Substitutions in a nanobody directed at 8-oxo-dGTP diphosphatase

The target is 8-oxo-dGTP diphosphatase from Rhodobacterales: MNFRGAKIILFLGDDLLILRRDHTEGIPWPGYLDFPGGAREPGETGMECALRETIEEVGLDLGPEALSWELFYDGLWYFAAHLPASRVDDVVWGGEGEGWMMMSPEEFIAREDAIPHFRSVLRDYMDARDAR

The binder is a nanobody, numbered sequentially along its chain, and starts as: EVQLQESGGGLVQAGGSLRLSCAASGSILSSYMTGWYRQAPGKQREVVAVIQPDGIIKYVDSVKGRFTISRDNAKNTVYLQMNSLKPEDTAVYYCNVQDRFSSLDQEWGKGTLVTVSS

In silico complex, binder last:
């Protein structure tokens, strides 16, 4: 099945790297908090899409071995990666949207200006990890 | 709170050089990343070069070896030396400072136009 795009739950240490979407009229979820990721390009797998978008948006070249979890839901691939906190120093914002920030997973889940289904995906991911 | 002002843009022929300057109205904190972004007509804004808080410098691949970013902390000024200019370098160039942990705490300059003719 074709997919529309990919997203990554990206931990640098204990906190997530989170993006703020443009407030541009007509885009989905304007001004909302978002995961790194974006729309697929022709010929990409979900993993390739997530890795490419992470380089483009925040300058981090993870490699496929960094992705430790996957979920496909409603046309989107979701992945997770856990990197050392020191990797924040490697971030180079790509200039699209309104910026990036570090945010605890608990805060993201609680934010009403975070994309609602991403809050749900993150909660499910964290619950599964806590059950181990 | 910090105001940024770019200067040094202009018209130059391909193969030429320009030096852009970005003067800050306040102290650039050691925790801030500083850099240059550019936007060509009809394109999205893209990073060109940044100096990270620890002093590490990064460039986009298309300018490596041709552009040099530098910072003079005593003058609160960031520079971009652009050599071997190509028509595809034509864009409005923006200075930016941003917090190490969030680009939401950031400031932009007004931009300076660089036009490279063939």
């Amino acid at each position: 099945m074709n997919f529309r795009g990919a997203k990554i739950i990206l931990f640098l240490g204990d906190d997530l790297l989170i993006l703020r979407r443009d407030h541009t009229e007509g885009i989905p979820w304007p001004g909302y908090l978002d995961f790194p990721g974006g729309a697929r390009e022709p010929g990409e797998t979900g993993m390739e899409c997530a890795l490419r978008e992470t380089i483009e948006e925040v300058g981090l070249d993870l490699g496929p071995e960094a992705l430790s979890w996957e979920l496909f839901y409603d046309g989107l691939w979701y992945f997770a990666a856990h990197l050392p906190a020191s990797r924040v120093d490697d971030v180079v914002w790509g200039g699209e949207g309104e910026g990036w920030m570090m945010m605890s997973p608990e805060e993201f889940i609680a934010r009403e200006d975070a994309i609602p289904h991403f809050r749900s995906v993150l909660r499910d991911y964290m619950d599964a990890r806590d059950a181990r | 709170e910090v105001q940024l002002q770019e200067s040094g843009g202009g018209l130059v022929q391909a193969g030429g050089s320009l030096r852009l300057s970005c003067a800050a109205s306040g102290s650039i904190l050691s925790s801030y990343m500083t850099g240059w972004y550019r936007q060509a007509p009809g394109k999205q804004r893209e990073v060109v070069a940044v100096i990270q808080p620890d002093g590490i410098i990064k460039y986009v691949d298309s300018v490596k070896g041709r552009f040099t970013i530098s910072r003079d902390n005593a003058k609160n000024t960031v520079y971009l030396q652009m050599n071997s200019l190509k028509p595809e370098d034509t864009a409005v160039y923006y200075c930016n400072v941003q917090d190490r942990f969030s680009s939401l705490d950031q400031e932009w300059g007004k931009g300076t136009l660089v036009t490279v003719s063939s």

All structures and effects on binding described here are computed estimates that have not been tested by experiment.

Variant 1 introduces p.Phe101Val + p.Gln106Tyr into CDR3 of the starting nanobody, the initial parent. This parent has no reliable modelled position on the target, so neither old residue has a known partner. The variant ranks worse, and its placement is just as uncertain. It trades an aromatic ring for a small branched side chain and an amide for a ring, but there are no dependable contacts to explain the decline.

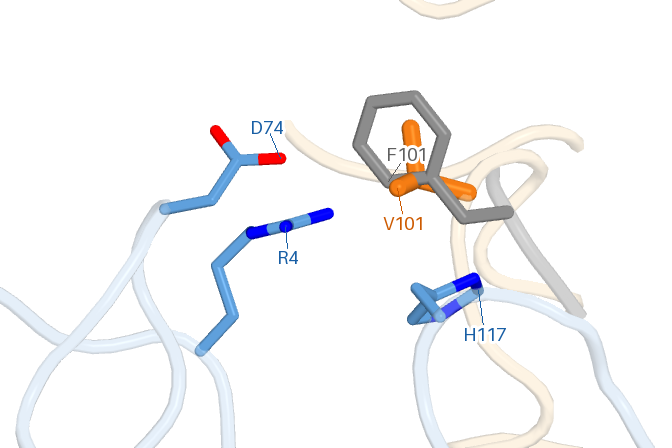
The p.Phe101Val site near target Arg4, Asp74 and His117, with the parent overlaid on the variant's pose; old side chains are gray, new ones orange and target residues blue. The close-ups each come from a single predicted structure, whose polar contacts are dashed; some don't hold up in repeat predictions, and the text doesn't count them.

Variant 2 alters consecutive CDR3 residues, again without known partners, through p.Ser102Glu + p.Ser103Asn + p.Leu104Val. Predicted affinity falls. The loop gains a negative charge and an amide while its leucine is shortened, yet no convincing complex emerges and the cost cannot be traced to any one substitution.

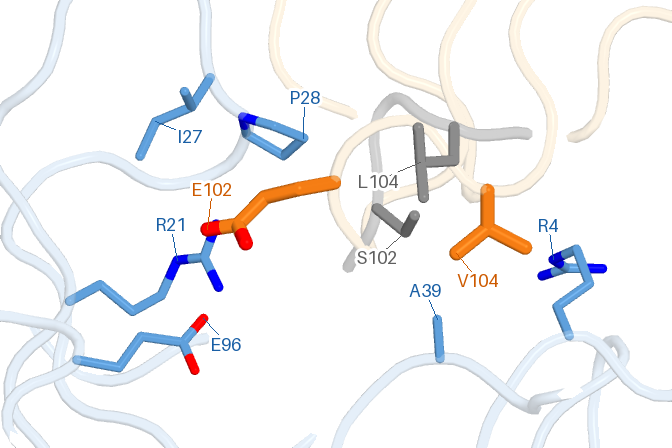
The p.Ser102Glu and p.Leu104Val sites near target Arg4, Arg21, Ile27, Pro28, Ala39 and Glu96, with the parent overlaid on the variant's pose.

In variant 3, p.Asp99Phe replaces a CDR3 carboxylate of unknown role with an aromatic ring. It underperforms in silico, and the nanobody still has no settled position. A hydrophobic ring generally helps only where it has a complementary surface to lie against, and the model establishes none.

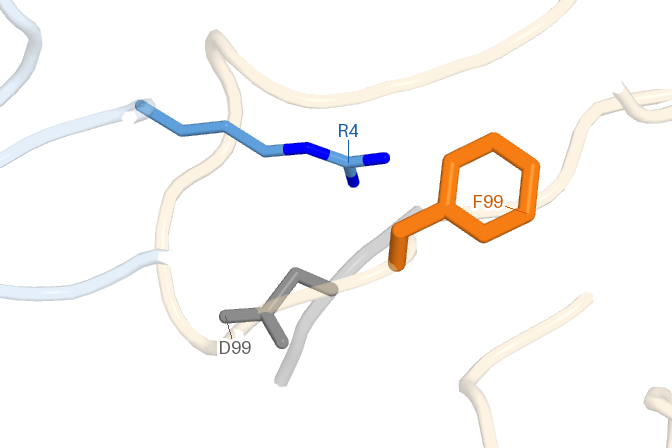
The p.Asp99Phe site near target Arg4, with the parent overlaid on the variant's pose.

Variant 4 carries p.Ser102Asn alone, exchanging a CDR3 hydroxyl with no assigned contact for an amide. Predicted affinity rises sharply, and this variant becomes the parent. The nanobody now adopts a well-defined pose, with CDR3 against a target strand that includes Trp100 and with further contacts along target residues 88 to 93. Binder Asn102 itself only grazes target Trp100 and Met101, which seems too little to account for the gain. Asparagine readily adopts turn conformations, so it may instead shape the loop in a way that presents its neighbors to the target.

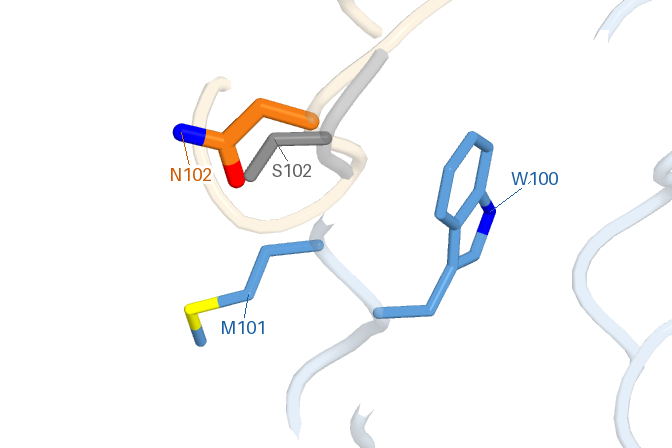
The p.Ser102Asn site with target Trp100 and Met101.

Variant 5 makes the adjacent substitution, p.Ser103Lys. In the parent, binder Ser103 nestles against target Trp93 and Trp100, pairs its main chain with that of Trp100, and makes a further hydrogen bond to the same residue's backbone. Computed binding drops steeply, and the defined pose disappears. As a lone substitution, this shows directly that position 103 matters. Serine is small enough to let the main chains approach while offering a hydroxyl at short range, whereas a long, charged lysine probably cannot fit beside the tryptophans in the same way.

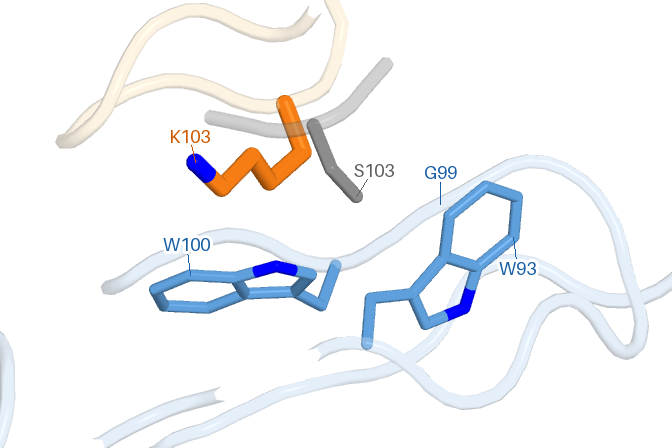
The p.Ser103Lys site with target Trp93, Gly99 and Trp100.

Variant 6 combines p.Met33Leu + p.Gln98Asn + p.Phe101Arg. Binder Met33, in CDR1, brushes target Val91. In CDR3, Gln98 lightly touches target Trp93 and Trp100, and Phe101 rests on target Val88. The combination is predicted to be severely damaging and leaves no trustworthy pose. Branching at 33, shortening at 98 and adding charge at 101 could each disturb the fit, but this variant cannot separate their effects.

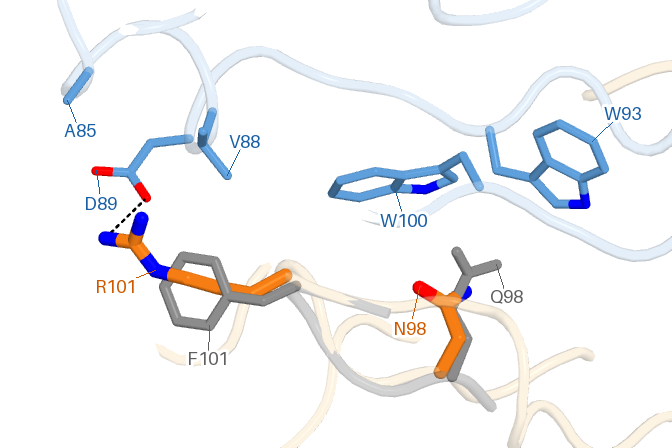
The p.Phe101Arg and p.Gln98Asn sites with target Ala85, Val88, Asp89, Trp93 and Trp100.

Variant 7 pairs p.Lys58Tyr + p.Ser103Ile. Binder Lys58, in CDR2, forms a salt bridge with target Asp90, hydrogen-bonds to the backbone of Asp89 and Asp90, and lies against Val92. Binder Ser103 is bonded to the main chain of target Trp100. The variant ranks far worse, and the model no longer places it reliably. Tyrosine removes the positive charge at 58, while isoleucine puts a branched hydrocarbon where the hydroxyl was. Crowding at 103 would agree with the lysine result, although either substitution could contribute.

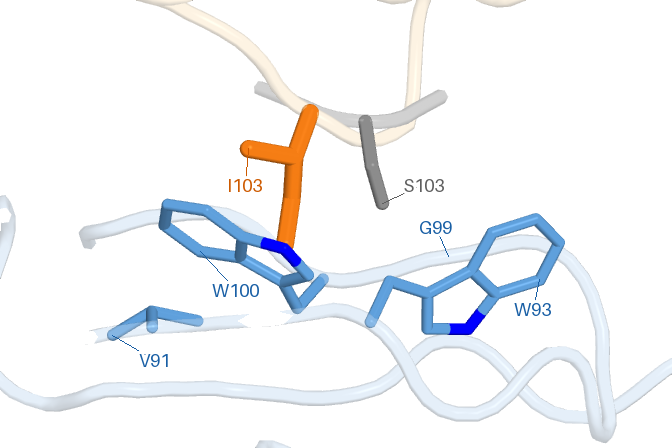
The p.Ser103Ile site with target Val91, Trp93, Gly99 and Trp100, with the variant overlaid on the parent's pose.

In variant 8, p.Lys58Ser + p.Asn102Leu replaces both the lysine that reaches target Asp90 and the asparagine that skims target Trp100 and Met101. Predicted affinity falls a long way, and the pose is lost. Serine lacks the reach and charge of lysine, and leucine may not support the loop shape proposed for asparagine. The latter idea fits variant 4, but it is not isolated here.

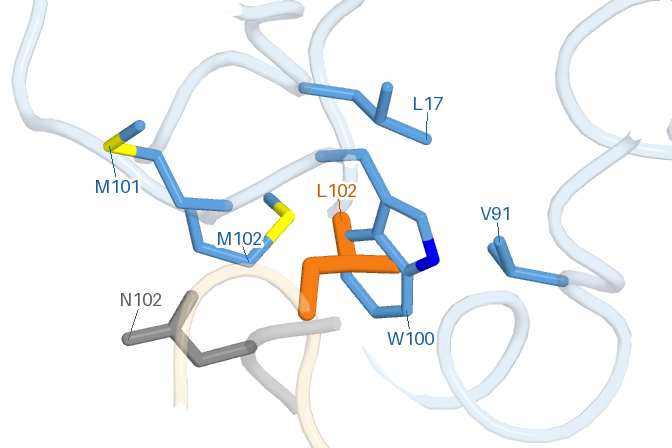
The p.Asn102Leu site with target Leu17, Val91, Trp100, Met101 and Met102, with the variant overlaid on the parent's pose.

Variant 9 contains p.Lys58Thr + p.Arg100Tyr + p.Phe101Ile. In the parent, binder Lys58 and Arg100 form salt bridges with target Asp90 and Asp89 respectively, and binder Phe101 covers target Val88. The variant underperforms badly in silico, and the nanobody moves to a different pose. Its Tyr100 lies on target Pro28 and hydrogen-bonds through the backbone to Trp29, its Ile101 just reaches Trp29, and its Thr58 has no consistent partner. Removing both positive charges that faced the aspartates plausibly weakens the original arrangement, and the new contacts do not appear to compensate.

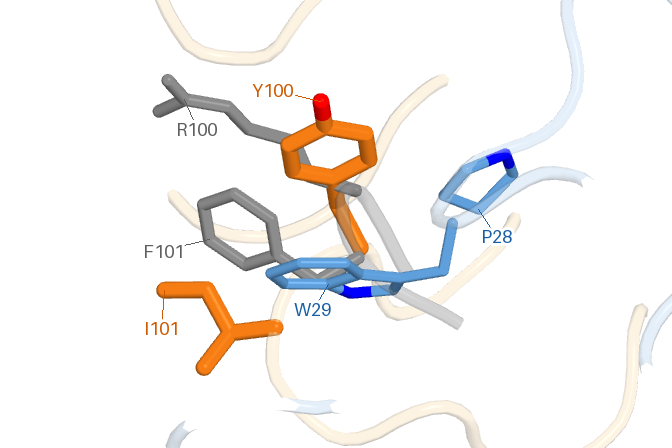
The p.Phe101Ile and p.Arg100Tyr sites with target Pro28 and Trp29, with the parent overlaid on the variant's pose.

Variant 10 remodels CDR3 with p.Arg100Pro + p.Ser103Gln + p.Gln106Phe. Binder Arg100 pairs with target Asp89, Ser103 bonds to target Trp100, and Gln106 packs against target Trp93 while hydrogen-bonding to the backbone of Glu98. Computed binding goes down markedly. The pose shifts here too, bringing binder Pro100 onto target Pro28 and binder Gln103 onto target Ala39, with Phe106 left without a lasting contact. Several polar anchors are replaced at once, and proline also constrains the loop, so the loss may well be shared.

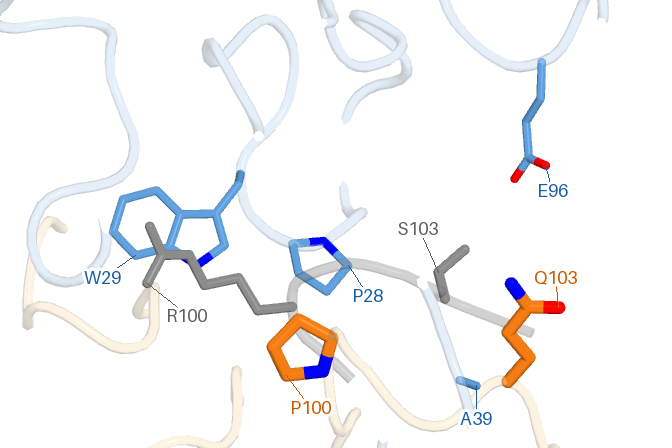
The p.Ser103Gln and p.Arg100Pro sites with target Pro28, Trp29, Ala39 and Glu96, with the parent overlaid on the variant's pose.

Variant 11 makes the chemically modest exchanges p.Gln98Glu + p.Ser103Asn. Both old residues meet target Trp93 and Trp100, Gln98 lightly and Ser103 closely. The variant ranks far below the parent and has no dependable pose. Asparagine can form hydrogen bonds but is bulkier than serine, so polarity alone may not suffice at 103. The new negative charge at 98, close to the tryptophans, is another possible cause.

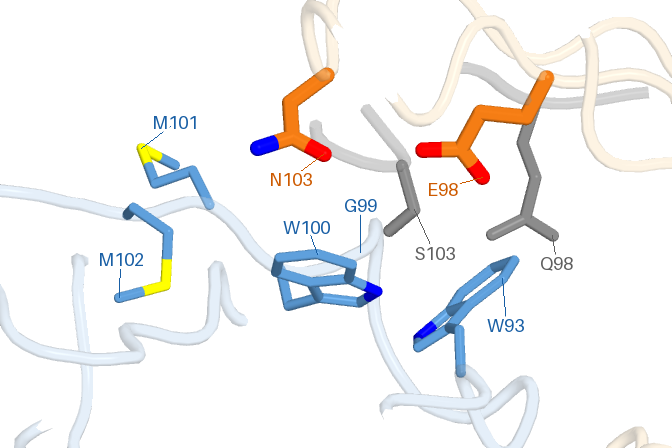
The p.Ser103Asn and p.Gln98Glu sites with target Trp93, Gly99, Trp100, Met101 and Met102, with the variant overlaid on the parent's pose.

Variant 12 introduces p.Ile28Ser + p.Phe101Arg. Binder Ile28, in CDR1, has no persistent contact with the target, and Phe101 sits on target Val88. The pair is predicted to be advantageous and is carried forward as the new parent. Binder Arg101 keeps the packing on Val88 and adds a salt bridge to target Asp89, while binder Arg100 gives up its own bridge to that residue. Framework Arg45 also gains a hydrogen bond to the backbone of target Gly97. Arginine seems suited to position 101 because its hydrocarbon stem can cover the valine while its charged tip meets the aspartate. Ser28 stays clear of the target, though an indirect contribution cannot be excluded. Since p.Phe101Arg also appeared in variant 6, that loss probably depended on the accompanying substitutions.

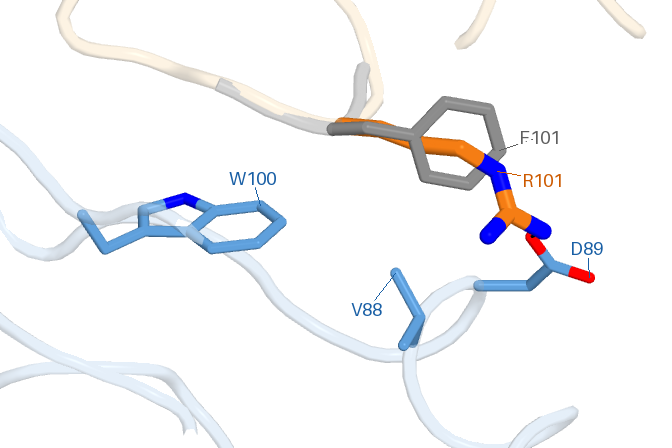
The p.Phe101Arg site with target Val88, Asp89 and Trp100.

Variant 13 carries only p.Lys58Trp. In the current parent, binder Lys58 packs against target Val92 without the polar contacts it made earlier. The substitution is predicted to be tolerated, with little change either way, and the parent is retained. Trp58 lies on the same valine, which suggests that an indole ring can stand in for the lysine's hydrocarbon chain. The charge at 58 is thus dispensable in this background. The earlier variants that replaced it had a different parent and other substitutions, so they do not show that lysine is required.

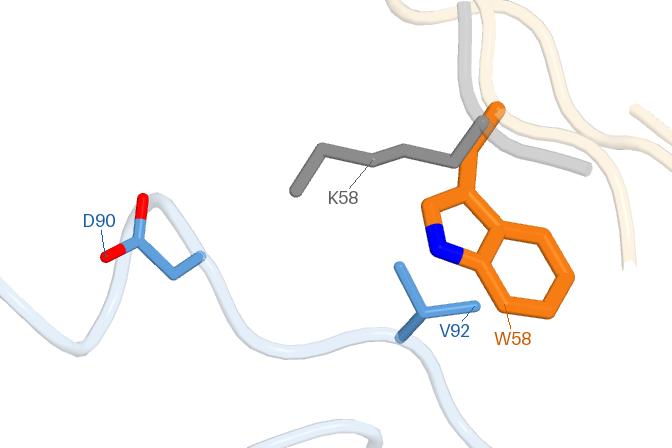
The p.Lys58Trp site with target Asp90 and Val92.

Variant 14 combines p.Ile56Thr + p.Lys58Trp in CDR2, where Ile56 has no regular target partner and Lys58 touches target Val92. Predicted affinity is essentially unchanged, and neither substitution is kept. Trp58 again rests on Val92, and Thr56 remains out of contact. Comparison with variant 13 suggests that making position 56 more polar has little effect.

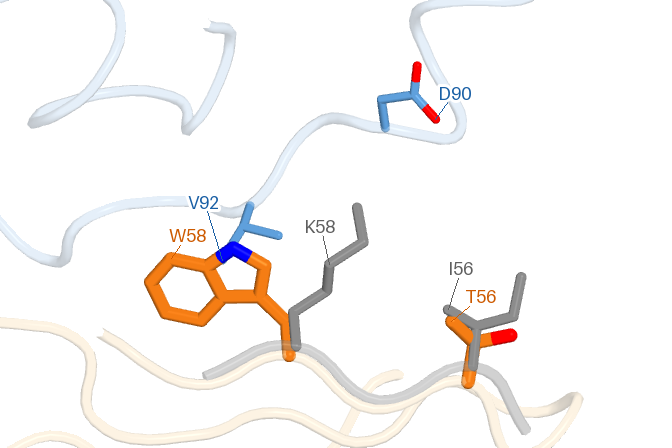
The p.Lys58Trp and p.Ile56Thr sites with target Asp90 and Val92.

Variant 15 brings together p.Leu29Ile + p.Met33Val + p.Asp105Asn. Binder Leu29 in CDR1 and Asp105 in CDR3 make no sustained contact, while Met33 glances off target Val91 and Val92. Computed binding goes up, and all three substitutions are kept. None of the new residues touches the target consistently, and binder Val50 loses its packing on target Val92, so the contacts do not explain the gain. Removing a negative charge near an acidic target surface might help, as might a subtle adjustment of the loops, but no substitution can be credited individually.

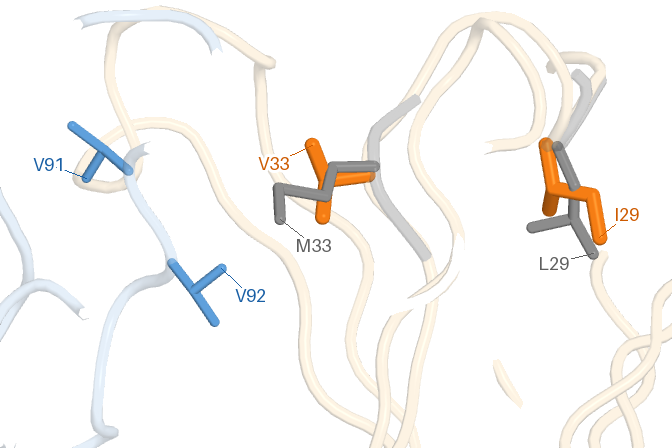
The p.Met33Val and p.Leu29Ile sites with target Val91 and Val92.

Variant 15 is the best design overall, with a confidently modelled interface and a predicted affinity far above that of the start. It carries p.Ile28Ser + p.Leu29Ile + p.Met33Val + p.Phe101Arg + p.Ser102Asn + p.Asp105Asn, giving the sequence: EVQLQESGGGLVQAGGSLRLSCAASGSSISSYVTGWYRQAPGKQREVVAVIQPDGIIKYVDSVKGRFTISRDNAKNTVYLQMNSLKPEDTAVYYCNVQDRRNSLNQEWGKGTLVTVSS

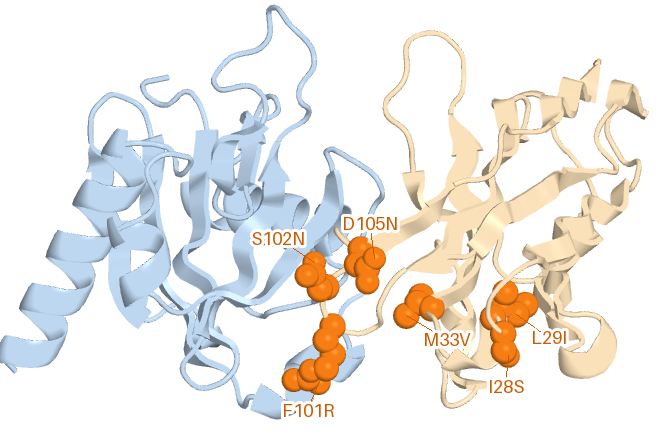
The whole final complex, with the target in pale blue, the binder in pale orange and side chains that differ from the start as orange spheres.

The predictions favor a binder that follows target residues 88 to 102, from a short helix through a glycine-rich loop into a strand. At the strand, they favor a small hydroxyl side chain at binder position 103, where serine packs against target Trp93 and Trp100 and pairs with the latter's main chain. Asparagine is preferred beside it at 102, perhaps for loop shape. Binder Leu104 supplies hydrophobic packing against target Arg20, Gly99, Trp100 and Met101, and the amide of binder Gln106 lies against target Trp93 and bonds to the backbone of Glu98. At the helix, long positive side chains are favored: in the final model binder Arg100 and Arg101 both form salt bridges with target Asp89, and Arg101 also covers Val88. Position 58 accepts either lysine or tryptophan against target Val92.

The nanobody framework holds the intervening loop, although no variant tests these positions. Its aromatic Tyr37 and Trp108 pack on target Trp93, with Tyr37 also bonding to that residue's backbone. Binder Val47 pairs main chains with target Gly94, Arg45 bonds to the backbone of target Gly95, and Gln44 rests on target Glu96.

The predictions argue most clearly against enlarging Ser103, since every variant that does so ranks worse, including the lone change to lysine. With less certainty, because the evidence comes from combined substitutions, they also disfavor replacing Asn102 with leucine, altering Gln98 or Gln106, and stripping away the positive charge that faces target Asp89.